# Reshaping a nanobody against a TIGR02453 family protein

The target is a TIGR02453 family protein from Eubacteriales bacteria.

Target sequence: MFEGFSGATVDFMWGIRFNNEKSWFEAHKEEYLTHFQRPMKALANEVYDRFLDKHPDLDLVCKVSRIYRDARRLFGRGPYKDHLWLSLVRPHVEPGSEPVFWFELEPEGWSCGMGFWMAPAVTMAKLRARMDRDPKPMEQLARRLNKQDQFILEGEDYKRPKAAPSPLLQPWYSKKSFALSHSAPHQELLWSHDLADTLVDSFEFLLPYYQYILSLSGDPDPRQA

Starting nanobody: EVQLVESGGGLVQAGGSLRLSCAASGFPFSRSTMGWYRQAPGKQRVVVASIFDERHTMYPDSVKGRFTISRDNAKNTVYLQMNSLKPEDTAVYYCAKRGAFPGGLAHWGQGTQVTVSS

The target site spans strands bearing aromatic W85 and W102 and acidic E104, E106 and E154. Around them lie loops carrying E108, W117 and P185, and a helix carrying W14, R17 and F18.

All structures and binding effects described here are predicted by computer, not measured in a laboratory. Numbering runs sequentially along each chain rather than following an antibody scheme. Each design makes swaps in the template, the best nanobody so far, and is compared with it.

## M58L and P102S

What happens with M58L in CDR2 and P102S in CDR3?

Predicted affinity falls, so the template stays. Leucine keeps methionine's contact with target W14 but misses P107 and E108. Proline rests against target W85, W102 and E104, whereas serine only grazes H83 and E104. Framework hydrogen bonds also disappear, and either swap could be responsible.

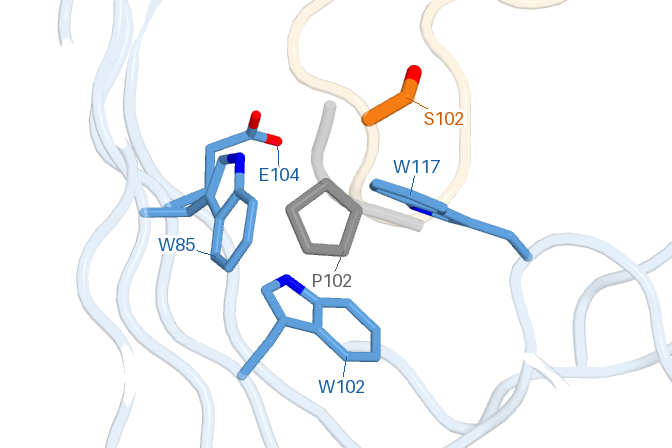
P102S near target W85, W102, E104 and W117, with the old side chain gray, the new one orange and target residues blue. Throughout, dashed lines are the polar contacts of just the one model drawn; some don't hold up in repeat predictions, and the text doesn't count them.

## R31E and S32Q

How does CDR1 respond to R31E and S32Q?

The pair is computed to be unfavorable and is dropped. Glutamine gains a hydrogen bond to target E154, but glutamate loses arginine's bond to the target D149 backbone and most of its contact with I152. A negative charge may also suit this acidic neighborhood poorly.

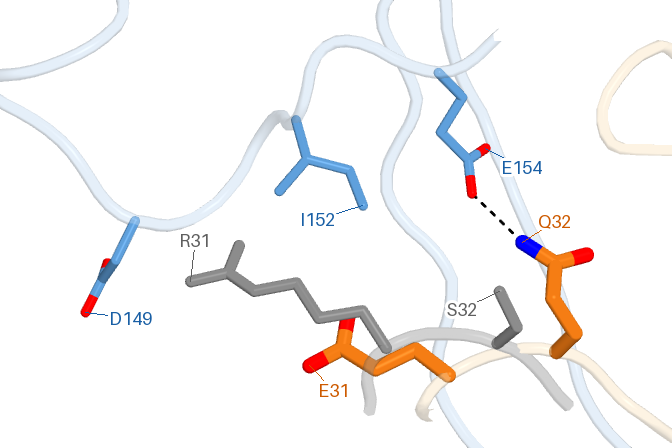
R31E and S32Q beside target D149, I152 and E154.

## F52I and G103W

What comes of F52I in CDR2 with G103W in CDR3?

Predicted affinity falls, and neither is kept. Isoleucine retains target P185 but trades S183 and A184 for E108. Tryptophan spreads across target W85, W102, W117 and their neighbors, its backbone bonding to R73 where glycine's bonds to E104. The added contact may not repay what is lost.

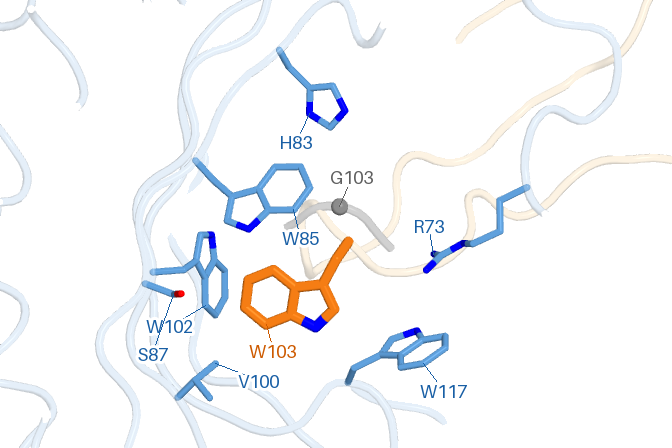
G103W among target R73, W85, W102 and W117.

## P102S and L105R

Where do P102S and L105R, both in CDR3, leave the design?

They are computed to be unfavorable, and the template stands. Serine touches target W117 but gives up proline's contacts with W85, W102 and E104. Arginine exchanges leucine's nonpolar contact with target F75 for W117 and R73, whose matching positive charge may repel it.

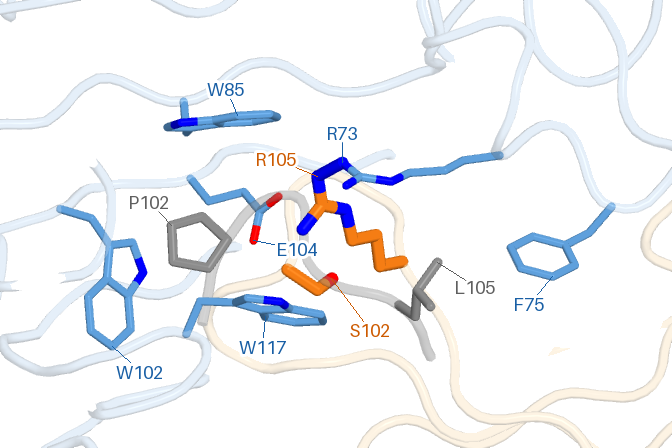
P102S and L105R with target R73, F75, W85, W102 and W117.

## R98K and P102S

What if P102S accompanies R98K in the same loop?

Predicted affinity falls, so the pair is set aside. Lysine keeps arginine's salt bridge to target E106, loses the links to E104 and S111, and sits near positive R17. Serine hydrogen-bonds to target H83 and E104 and touches W85, but leaves W102. Those polar bonds may be a poor substitute for proline's fit.

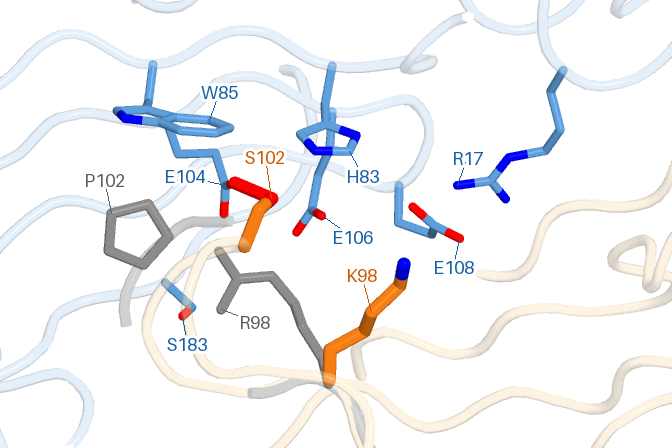
R98K and P102S with target R17, H83, W85, E104 and E106.

## H56N and A100P

How do H56N in CDR2 and A100P in CDR3 fare?

Predicted affinity is essentially unchanged, and the template is retained. Asparagine lies against target P185 as histidine does. Proline preserves alanine's contact with target E154 and adds A179. So similar an interface fits the similar outcome.

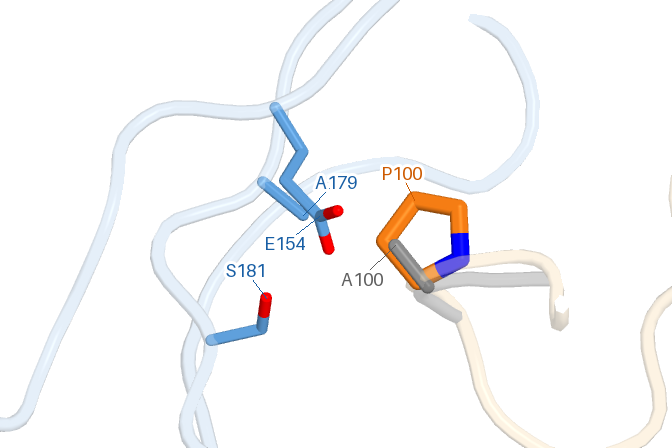
A100P next to target E154, A179 and S181.

## F101G and P102S

What do the adjacent CDR3 swaps F101G and P102S do?

Predicted affinity falls sharply, and both are discarded. In the template, phenylalanine lies against target V100, W102, G115, F116 and W117. The new design cannot be placed reliably, so its contacts are unknown. Removing both rings plausibly costs nonpolar surface and loosens the loop.

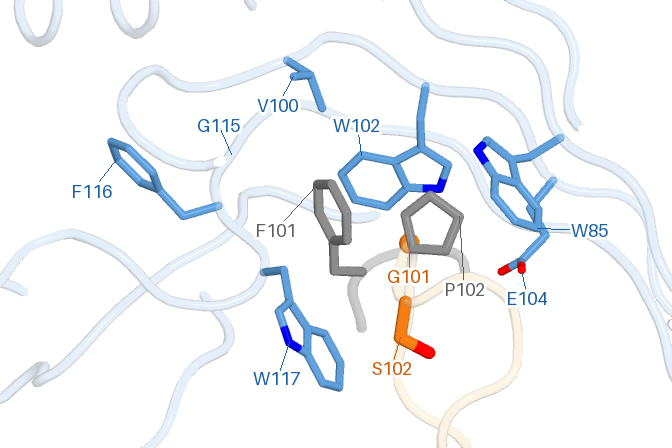
F101G and P102S with target W85, W102, F116 and W117.

## T33I and F101L

What follows from T33I in CDR1 and F101L in CDR3?

Predicted affinity rises, making this the new template. Isoleucine brushes target E106, where threonine has no steady partner. Leucine gives up target V100 and G115 but holds W102, F116 and W117, while binder P102 gains contact and a backbone hydrogen bond with target W117. A smaller hydrophobic side chain may let the loop settle closer, though neither swap is tested alone.

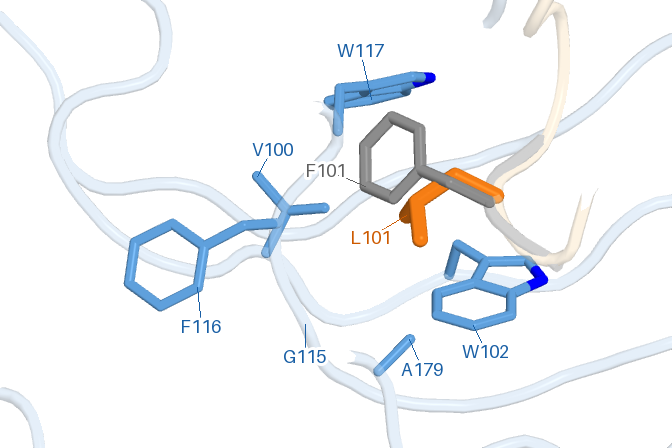
F101L among target V100, W102, G115, F116 and W117.

## S50D and P102Q

How does the template take S50D in CDR2 and P102Q in CDR3?

The design is computed to be strongly unfavorable and goes no further. Aspartate replaces serine's hydrogen bond to target E108 with a close approach of negative charges. Glutamine keeps only target W85 from proline's contacts, and the nanobody shifts position. Repulsion and lost aromatic contact could both contribute.

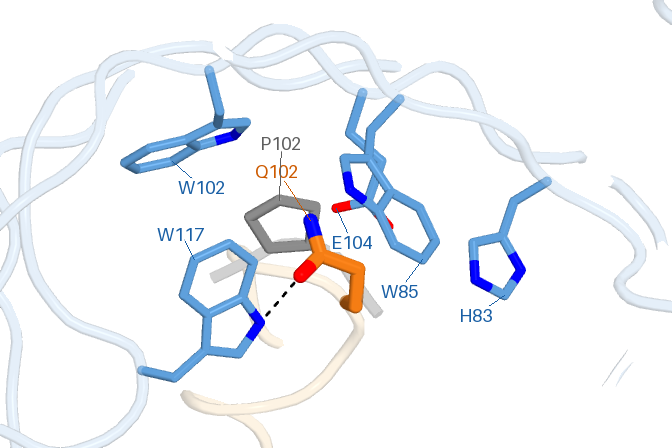
P102Q near target H83, W85, W102, E104 and W117.

## R31W and P102F

What is the effect of R31W in CDR1 with P102F in CDR3?

There is a steep fall in predicted affinity, so the template stays. The swaps remove the arginine that bonds to target D149 and the proline nestled among target W85, W102 and W117. No dependable bound arrangement emerges, so crowding by the larger rings is only a guess.

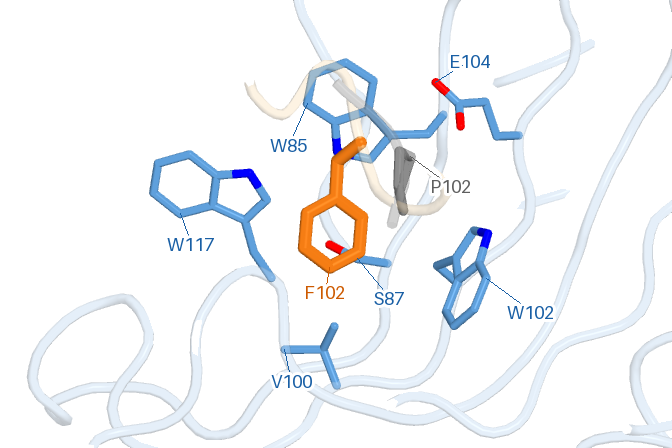
P102F with target W85, W102, E104 and W117.

## R98K and A100P

What happens when R98K and A100P meet in CDR3?

Together they are computed to be favorable, and both enter the template. Lysine keeps the salt bridge to target E106, loses the one to E104 and approaches R17. Proline touches target E154 as alanine does, and binder P28 now joins it there. These contacts hardly explain the gain, though proline may stiffen the loop usefully. Each swap has appeared before without a gain, so context seems to matter.

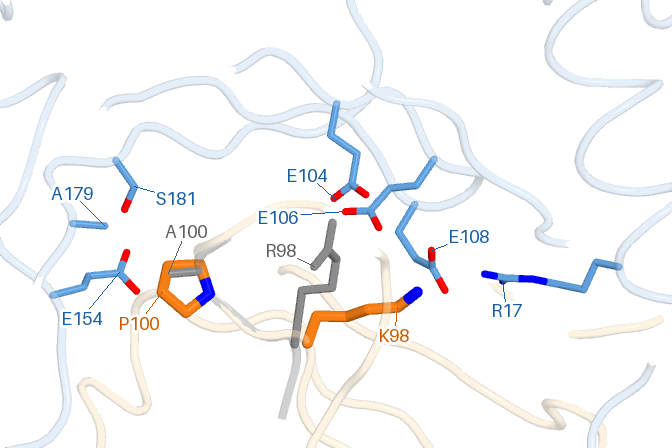
R98K and A100P with target R17, E104, E106 and E154.

## S50K and G103N

How do S50K in CDR2 and G103N in CDR3 turn out?

Predicted affinity falls, leaving the template as it is. Asparagine keeps glycine's backbone bond to target E104 and adds H83 and W85 as partners. Lysine, despite its complementary charge, loses serine's hold on target E108 and lies near R17. Binder V47 also loses target R17 and F18, and these costs may outweigh the additions.

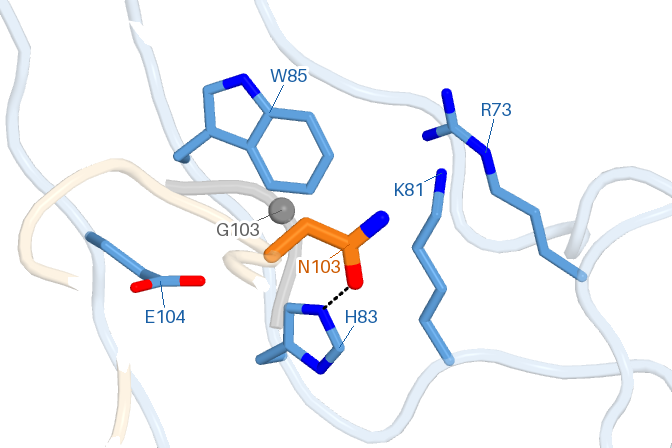
G103N beside target H83, W85 and E104.

## M58L and L101G

What does M58L in CDR2 do alongside L101G in CDR3?

This pair is computed to be unfavorable and is left behind. Binder L58 keeps target W14 and adds E108. Glycine merely skims target W102 and E104, where L101 engages W102, F116 and W117, and binder P102 loses its packing against W117. The vacated aromatic patch is the likelier cause.

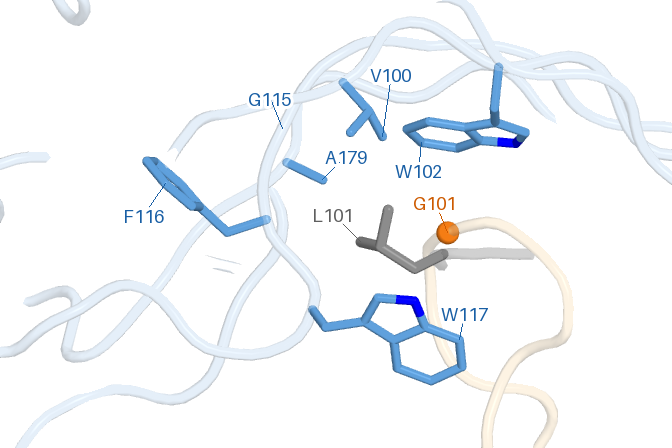
L101G with target W102, F116 and W117.

## S32H and G99I

What results from S32H in CDR1 and G99I in CDR3?

Predicted affinity rises, and this design becomes the template. Histidine leans on target E154 and hydrogen-bonds to it, whereas serine has no steady contact. Neither glycine nor isoleucine at 99 consistently touches the target, so any effect there is probably indirect. Binder Y37 gains a hydrogen bond to target E108 as S50 loses one, and binder Q44 and V46 pick up target G76 and F18. The credit cannot be divided between the swaps.

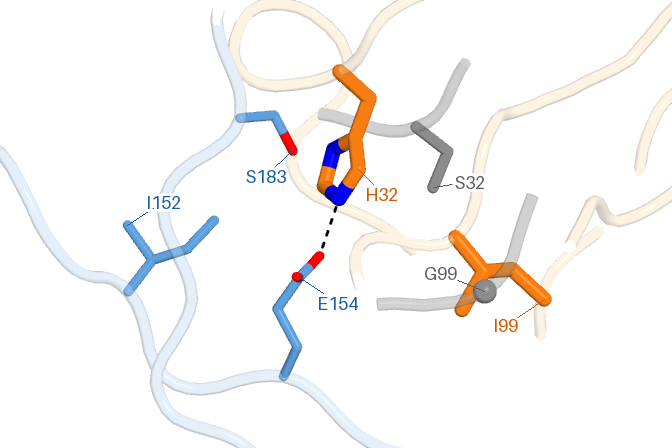
S32H and G99I with target I152, E154 and S183.

## I33Q and H56L

How does a design with I33Q in CDR1 and H56L in CDR2 compare?

Its predicted affinity falls, and it is not adopted. Leucine maintains histidine's contact with target P185. Glutamine abandons isoleucine's contact with target E108 and only brushes S183. Binder P28, R31 and H32 also lose links to target I152, Q150 and E154, suggesting a disturbed CDR1.

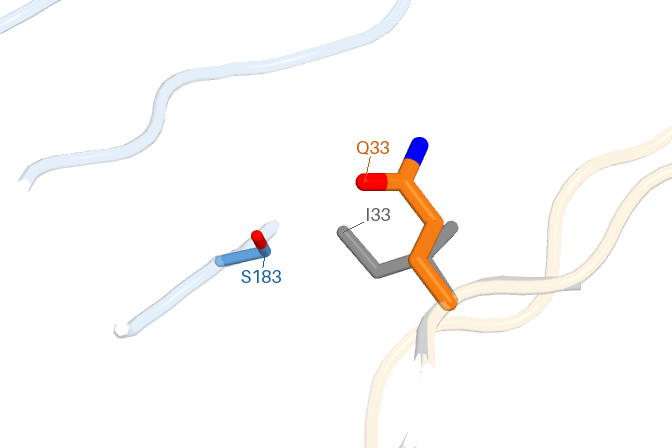
I33Q near target S183, with the old binder laid onto the new pose.

## H56S and P102S

What about H56S in CDR2 with P102S in CDR3?

The swaps are computed to be highly unfavorable, and the template holds. Binder S56 still reaches target P185. Serine at 102 keeps only a faint touch on target W117, losing proline's backbone bond there and its contacts with W85 and W102. That loss seems the likelier explanation.

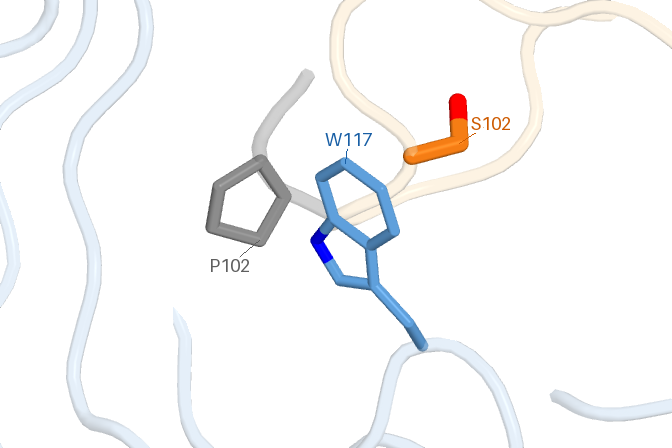
P102S near target W117, with the old binder overlaid on the new pose.

## The resulting nanobody

The best design carries S32H, T33I, R98K, G99I, A100P and F101L. Its predicted affinity is far above that of the start, and its interface is modelled with confidence.

Final sequence: EVQLVESGGGLVQAGGSLRLSCAASGFPFSRHIMGWYRQAPGKQRVVVASIFDERHTMYPDSVKGRFTISRDNAKNTVYLQMNSLKPEDTAVYYCAKKIPLPGGLAHWGQGTQVTVSS

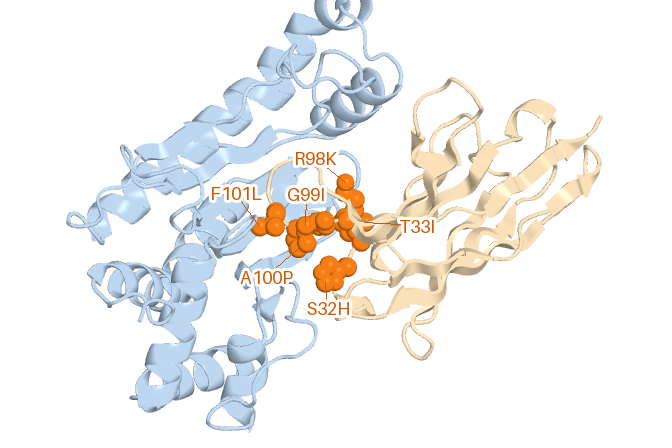
The whole final complex, with the target pale blue, the binder pale orange and side chains that differ from the start as orange spheres.

## What this target wants from a binder

The predictions favor a hydrophobic CDR3 tip, with binder L101 and P102 covering target W85, W102 and W117. Every design that replaces P102 or puts glycine at 101 loses predicted affinity, although each carries a second swap. Nearby, the backbones of binder G103 and G104 bond to target E104, and binder K98, favored together with P100, pairs with target E106.

In CDR1, they favor hydrogen-bond donors, R31 for the target D149 and Q150 backbones and H32 for target E154, along with I33 against target E108. Binder F52 and H56 cover target P185, while nonpolar V46, V47, M58 and P60 cover the target's W14 and F18 patch.

They disfavor designs with glutamate or tryptophan at binder position 31, glutamine at 33, either charge at 50, larger residues at 103 or arginine at 105. Although the site is rich in acids, target R17 and R73 appear to limit where a positive charge can go.